Side-chain changes in a minibinder against a ParB N-terminal domain-containing protein

The target is a ParB N-terminal domain-containing protein from Actinomycetes, possibly a single domain of it.

Target sequence: MSQREFFQFLAYRWDVTKAQQIAATLPVHRFDPQPWFGWLNAVALNEEHISTVDLDRPIIAVRLREAEGNAMIIDGWHRIARAQREGVTALPIVVLSEDQEYQVRIFGGDKPGKHGS

Starting minibinder, 89 residues: NFIFFFFFFDPTDEEMYREIRLFLNRILKIANKLNKKYKREIEKLVSKARDAIDKAEDADDDEEEQYYQEEIFRLGYKILQLLGEAENQ

The two are predicted to dock like this:
């Protein structure tokens, strides 16, 4: 296993590399990214990468038990930002279930971190 | 202008809670640019999140820390929902 990508939000962290492996086995849907544009203010982005990302690579969202089954995007924020700049209204997405989210969660909530356990 | 995202390092607990507090400070700066209803609601959520962070750091055991980390998460998620709503009017 060469290198791992992570996404962290507050005290929760997800293994994006593992999420990508699971997502490769799941159906791809299309969605309008507009509801996510306000979240861009809270996500760290590399401005230089926004114009170069591949919009055909599916976004990965996870459903969250802690958010009543609502979704969070854990991979693809630069693609969301590019869609905002370019007026793109449909992007590919894969949605991991609550069970799959927990499987790729590294720590957070009832899944303690290395130093917490 | 820095919105924090931990995918490149493995922080200690102290570093993690510090970064969450920095995130909340940035949220307040963003909220100052929103209309009064969103600003006021986000300020309430940030205040509750700060209290939860203090309690998570002061927790006596892992279950107590877990409880407050879940509370921080729920509050943060609601803040992000409000940012999404504010953008869309």
């Amino acid at each position: 296993m060469s290198q791992r990508e992570f996404f962290q939000f507050l005290a929760y962290r997800w293994d994006v590399t593992k999420a990508q492996q699971i997502a490769a086995t799941l159906p791809v849907h299309r969605f309008d990214p507009q509801p996510w544009f306000g979240w861009l203010n809270a996500v760290a982005l590399n401005e230089e990468h926004i114009s170069t990302v591949d919009l055909d690579r599916p976004i990965i969202a996870v459903r969250l038990r802690e958010a009543e089954g609502n979704a969070m995007i854990i991979d693809g924020w630069h693609r969301i930002a590019r869609a905002q700049r370019e007026g793109v209204t449909a992007l590919p997405i894969v949605v991991l279930s609550e069970d799959q989210e927990y499987q790729v969660r590294i720590f957070g909530g009832d899944k303690p971190g290395k130093h917490g356990s | 202008n820095f919105i924090f995202f931990f995918f490149f390092f493995d922080p200690t607990d102290e570093e993690m809670y510090r970064e969450i507090r920095l995130f909340l400070n940035r949220i307040l700066k963003i909220a100052n640019k929103l209309n009064k209803k969103y600003k006021r609601e986000i300020e309430k959520l940030v205040s509750k999140a700060r209290d939860a962070i203090d309690k998570a750091e002061d927790a006596d055991d892992d279950e107590e820390e877990q409880y407050y980390q879940e509370e921080i998460f729920r509050l943060g998620y609601k803040i992000l929902q409000l940012l999404g709503e504010a953008e869309n009017q």

The target's site combines hydrophobic residues, including Phe9, Leu10, Trp39, Leu64 and Met72, with charged ones such as Arg13, Glu66 and Asp110. The binder meets it with an N-terminal loop and helices 1 and 3.

All structures and binding effects here come from computation, not measurement. Each variant is made from, and compared with, the baseline, the best design so far. Mutations always refer to the binder.

Does D13E+I27K make this a weaker binder?

Prediction: Yes, far weaker. In helix 1, Glu13 trades aspartate's hydrogen bond to target His115 for a salt bridge with target Lys114, while Lys27 only grazes the target. Binder Ile30, Leu80 and Glu87 also lose interactions. A charge replacing hydrophobic Ile27 may disturb the helices, but neither mutation is tested alone.

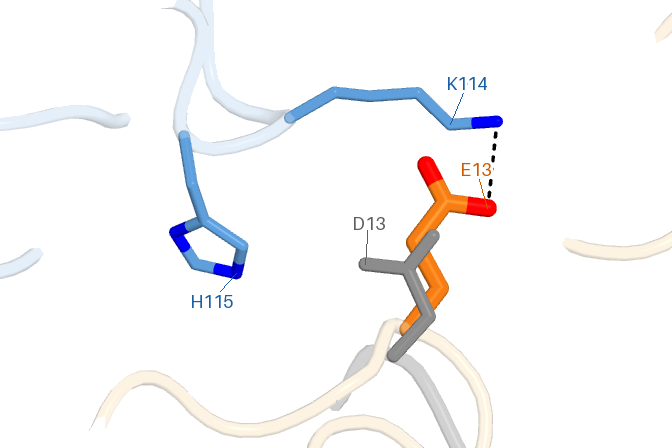
D13E beside target Lys114 and His115, with the old side chain gray, the new one orange and target residues blue. Throughout, dashed lines are the polar contacts of just the one model drawn; the text follows the consensus of the predictions, so the two can differ.

Were the binder to carry I3L+E70R, how would it fare?

Prediction: Likely on par with the baseline. Binder loop residue 3 moves from target Val43 and Ala44 to target Phe7. In helix 3, Arg70 removes a negative charge near target Glu66 but gives up a hydrogen bond to the backbone of target Asp110. Gains and losses may cancel.

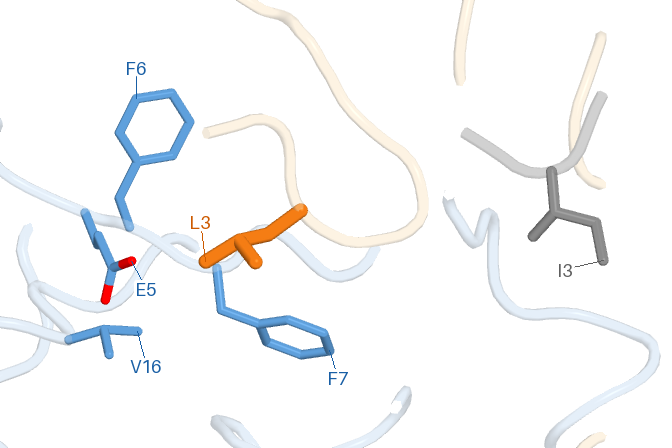
I3L near target Phe6 and Phe7, with the old binder laid onto the new pose.

Good or bad for binding: F7Y+E70D?

Prediction: Bad. Tyr7 in the binder's loop merely brushes target Phe6. Binder Asp70, one carbon shorter than glutamate, loses the bond to target Asp110 and most contact with target Gly109. It plausibly keeps the charge without the useful reach, although Tyr7 may share the blame.

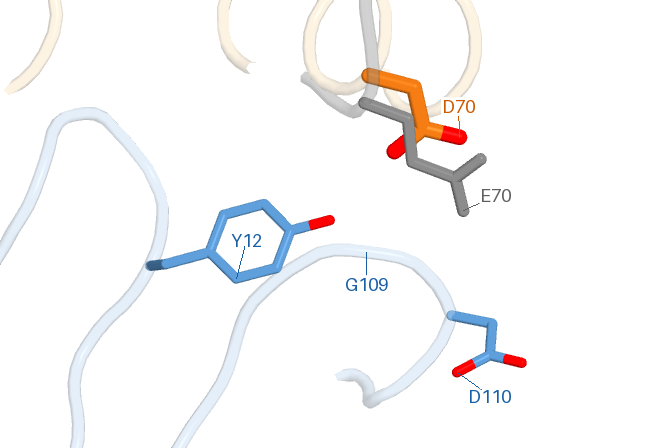
E70D with target Tyr12, Gly109 and Asp110.

Might F6N+Y77H weaken binding?

Prediction: Yes, by a large margin. Tyr77 in helix 3 lies against target Trp39, Leu64, Ala67, Asn70, Ala71 and Met72. Histidine keeps its hydrogen bond to the target's Ala71 backbone but covers less of this mostly nonpolar patch. Binder loop residue 6 shifts from target Gln8 to Phe6, and hydrogen bonds to target Arg13 and His115 disappear, so both mutations may contribute.

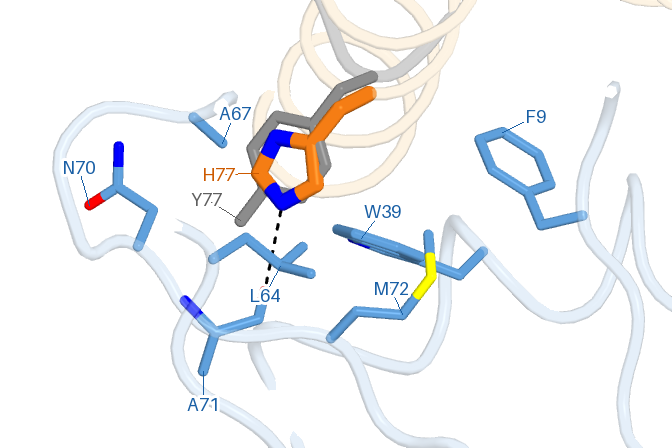
Y77H among target Trp39, Leu64, Ala67, Ala71 and Met72.

How would G76A+E87A fare against the baseline?

Prediction: Likely worse. Both sit in helix 3. The added methyl of Ala76 meets target Phe9 and Leu10, but binder Ile72 loses its own contact with that leucine. Binder Ala87 gives up glutamate's packing against target Phe37 and Gly38. Crowding at one position or lost reach at the other could be responsible.

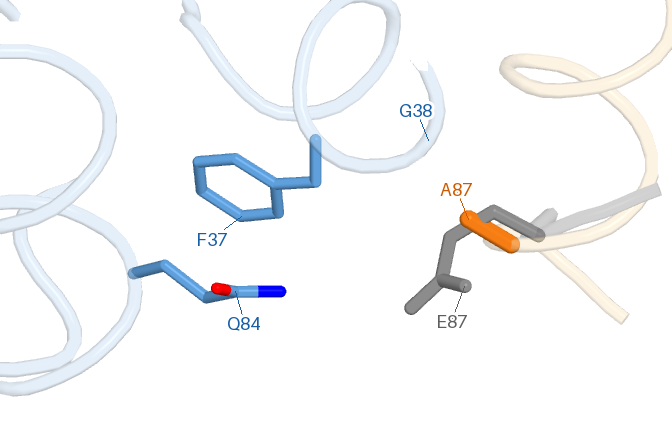
E87A with target Phe37, Gly38 and Gln84.

Is F9S+Q66E good or bad for binding?

Prediction: Neither. Ser9 in the binder's loop loses a backbone hydrogen bond to target Arg13, and residue 66 in helix 3 retains target Gly109 but leaves Asp110. Binder Pro11 now rests against target Arg13 and Phe107, suggesting that the loop compensates by rearranging.

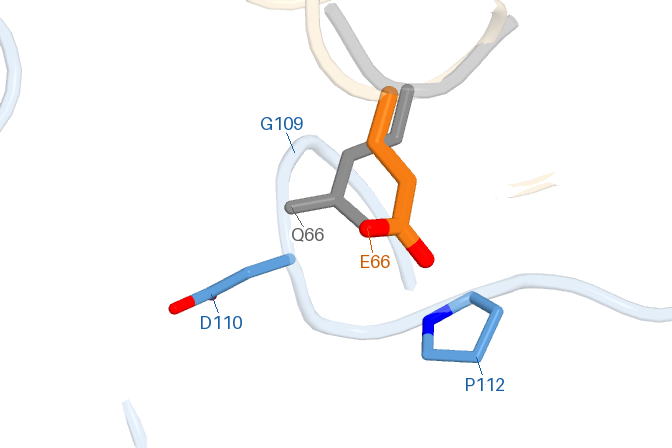
Q66E with target Gly109, Asp110 and Pro112.

Would F7Y+D10N give a weaker binder?

Prediction: Not weaker, just equivalent. In the binder's loop, Tyr7 makes only glancing contact, and neutral Asn10 loses aspartate's salt bridge with target Arg13. Binder Asp13 gains one with target Lys114, so one charge pair may substitute for another.

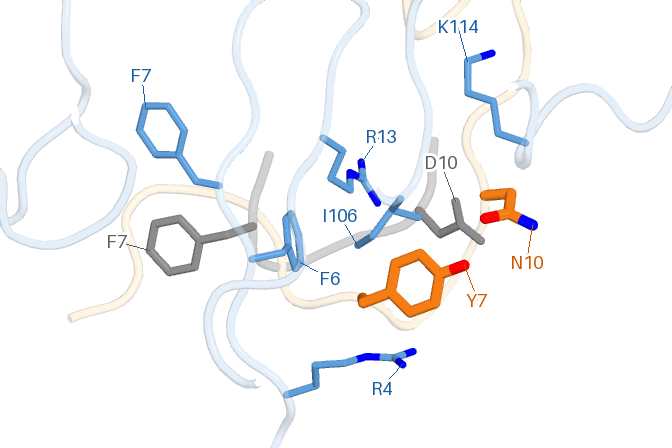
D10N and F7Y with target Arg4, Phe6, Arg13 and Lys114.

Were the binder to carry L80I+E87N, how would it compare?

Prediction: Likely worse than the baseline. In helix 3, Ile80 still touches target Phe9 and Trp39 and adds Ala42, but its backbone hydrogen bond to that tryptophan is gone. Binder Asn87 hardly reaches target Phe37. Isoleucine branches close to the backbone and may fit this helix less well, though its effect is not isolated.

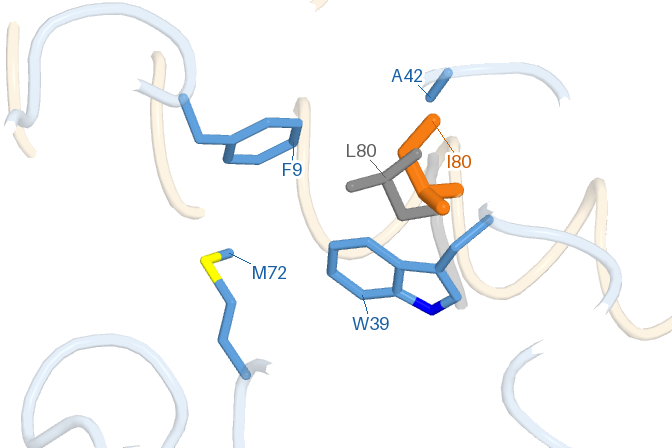
L80I with target Phe9, Trp39, Ala42 and Met72.

Good or bad for binding: F9H+Y77L?

Prediction: Bad. Binder Leu77 reaches only target Phe9 and Leu64, and its side chain cannot hydrogen-bond to target Ala71. Binder His9 loses the backbone bond to target Arg13, but binder Phe7 picks one up. That points tentatively to the missing tyrosine as the greater cost.

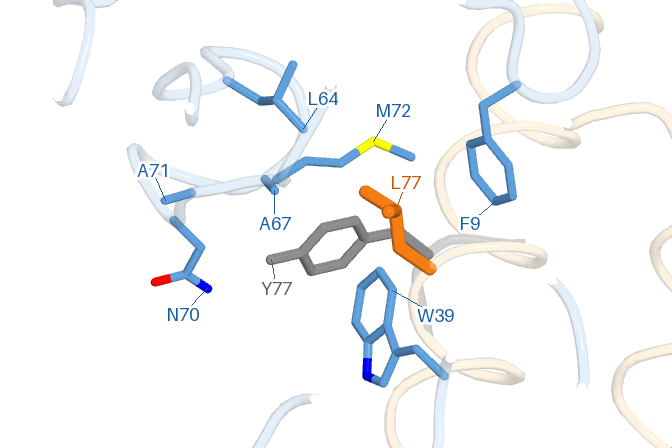
Y77L with target Phe9, Trp39, Leu64 and Ala71.

Does D13L+Y77L weaken the binder?

Prediction: Yes, it is weaker. Binder Leu13 stays against target His115 without aspartate's hydrogen bond, and Leu77 again meets only target Phe9 and Leu64. Two setbacks sharing Y77L suggest that hydrophobicity alone cannot replace tyrosine's broad ring and hydroxyl.

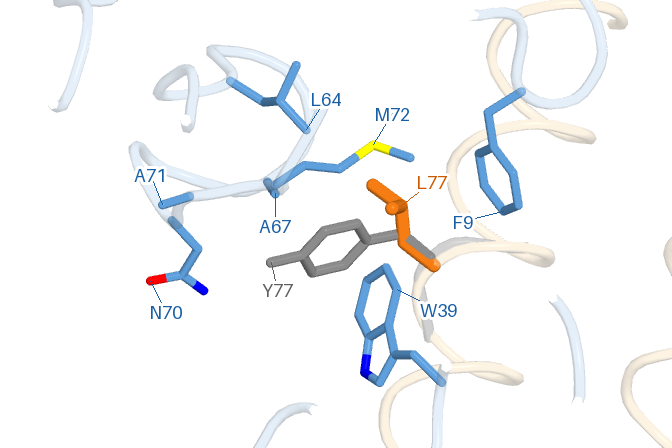
Y77L with target Phe9, Leu64, Ala67, Asn70 and Met72.

How would a binder with I30K+E87N fare?

Prediction: Likely worse than the baseline. Lys30 in helix 1 touches target Asn41 as isoleucine does, and this time binder Asn87 holds on to target Phe37 and Gly38. Binder Asp13 loses its bond to target His115, but the contacts at the mutated positions do not explain the decline.

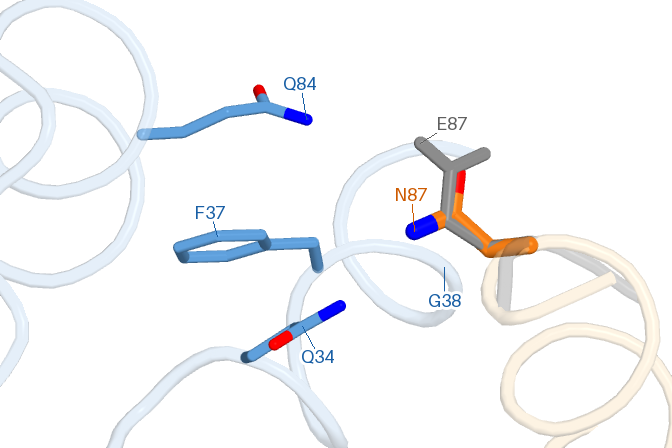
E87N with target Gln34, Phe37, Gly38 and Gln84.

Is P11G+L83V good or bad for binding?

Prediction: Bad. Val83 in helix 3 sits more closely against target Gly38, while binder Glu87 leaves target Phe37 and bonds to target Asn41. Binder Pro11 has little contact to lose, but replacing it with glycine may loosen the loop. The cause remains uncertain.

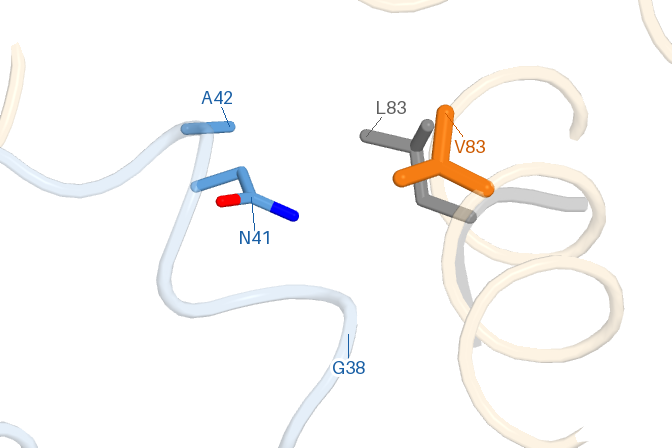
L83V with target Gly38, Asn41 and Ala42.

Might I3G+E87Y make this a weaker binder?

Prediction: Not weaker; stronger, in fact. Binder Gly3 replaces side-chain packing on target Val43 and Ala44 with a backbone-to-backbone hydrogen bond to that alanine, perhaps because glycine permits a closer approach. Binder Tyr87 keeps target Phe37 and Gly38 and adds a hydrogen bond to target Gln84, as suits a ring with a polar tip. Binder Asn88 bonds to target Gln34, though it does so in some losing variants too. Either mutation could supply the gain, and both enter the baseline.

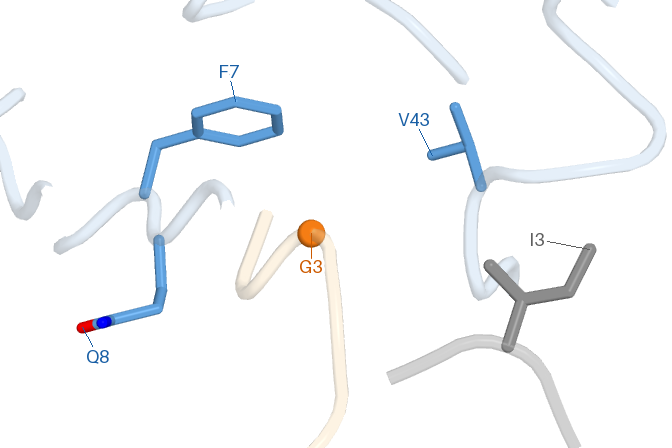
I3G near target Phe7, Gln8 and Val43, with the old binder laid onto the new pose.

Were this baseline to carry D13L+Q69E, how would it fare?

Prediction: Likely better. Binder Asp13 has no stable target contact in this baseline, so leucine seemingly sacrifices little and gains packing against target Ser117. Glu69 in helix 3 keeps target Ala11 and adds a hydrogen bond to the backbone of target Gly109, a natural role for a carboxylate. The credit cannot be divided, and both mutations are carried forward.

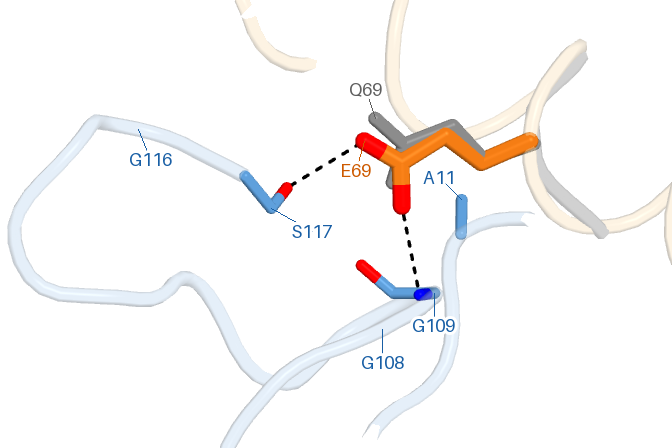
Q69E with target Ala11, Gly108, Gly109 and Ser117.

Good or bad for binding: F8P+F23W?

Prediction: Neither good nor bad. Pro8 in the binder's loop gains a backbone hydrogen bond to target Arg13. In helix 1, the larger Trp23 extends beyond target Leu10 to Phe9 and Ala42, bonding to the latter's backbone. Why the added contacts bring no benefit is unclear, and the baseline stays.

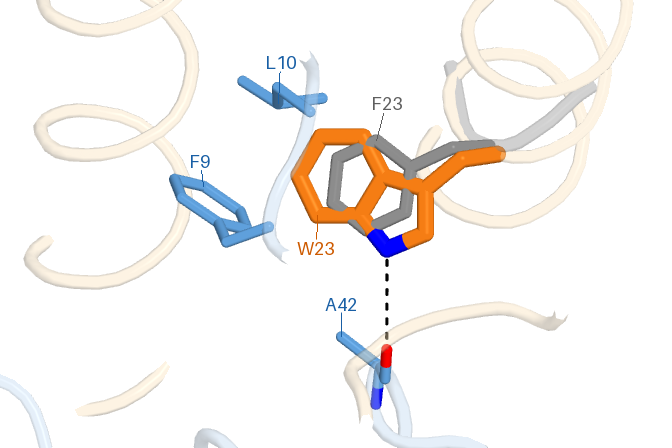
F23W with target Phe9, Leu10 and Ala42.

Would F9E+G84E weaken binding?

Prediction: No, it is about equivalent. Binder Glu9 loses packing on target Phe6 and the backbone bond to target Arg13. In helix 3, where glycine only skims the surface, Glu84 meets target Pro35 and hydrogen-bonds to target Trp39, but binder Leu80 loses its bond to that tryptophan. This looks like an even exchange, and neither mutation is kept.

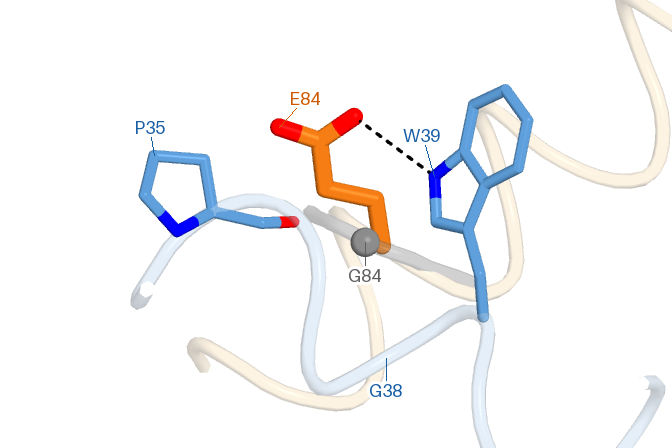
G84E with target Pro35, Gly38 and Trp39.

The best design carries I3G+D13L+Q69E+E87Y. It is predicted to bind far better than the start, with a confidently modelled interface.

Final sequence: NFGFFFFFFDPTLEEMYREIRLFLNRILKIANKLNKKYKREIEKLVSKARDAIDKAEDADDDEEEQYYEEEIFRLGYKILQLLGEAYNQ

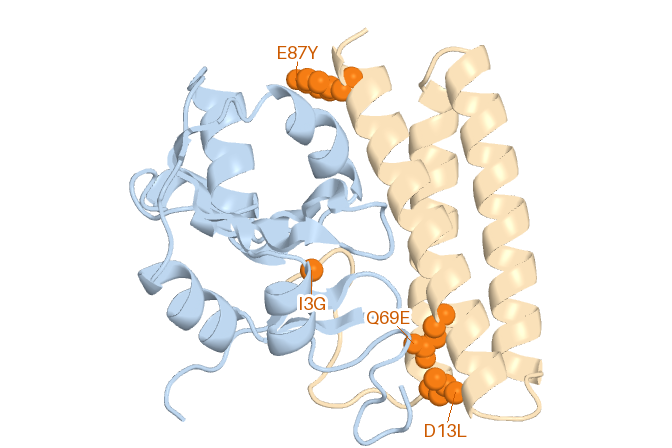
The final complex, with the target pale blue, the binder pale orange and side chains that differ from the start as orange spheres.

The predictions favor a hydrophobic face on helix 3. Binder Phe73, never varied, covers target Phe9, Tyr12, Trp14 and Leu64; Tyr77 supplies a broad ring and a bond to target Ala71; and Leu80 lies against target Trp39. Around these, they favor side chains long enough to reach hydrogen-bond partners: binder Tyr87 for target Gln84, and binder Glu69 and Glu70 for the target backbone at Gly109 and Asp110.

In helix 1, the best model places nonpolar Met16, Ile20 and Phe23 over target Leu10 and Ala11, with Leu13 against target Ser117. In the binder's loop, Gly3 and Phe4 bond to the target backbone, while Phe4 and Phe5 cover hydrophobic surface. Binder positions 7 to 10 appear more forgiving.

Because the mutations come in pairs, the cautions are inferences. The predictions argue most consistently against shrinking binder Tyr77 or shortening residue 87, and more tentatively against Asp70, Ile80, or lysine at binder positions 27 and 30. They favor preserving the aromatic packing and backbone hydrogen bonds over simply adding contacts.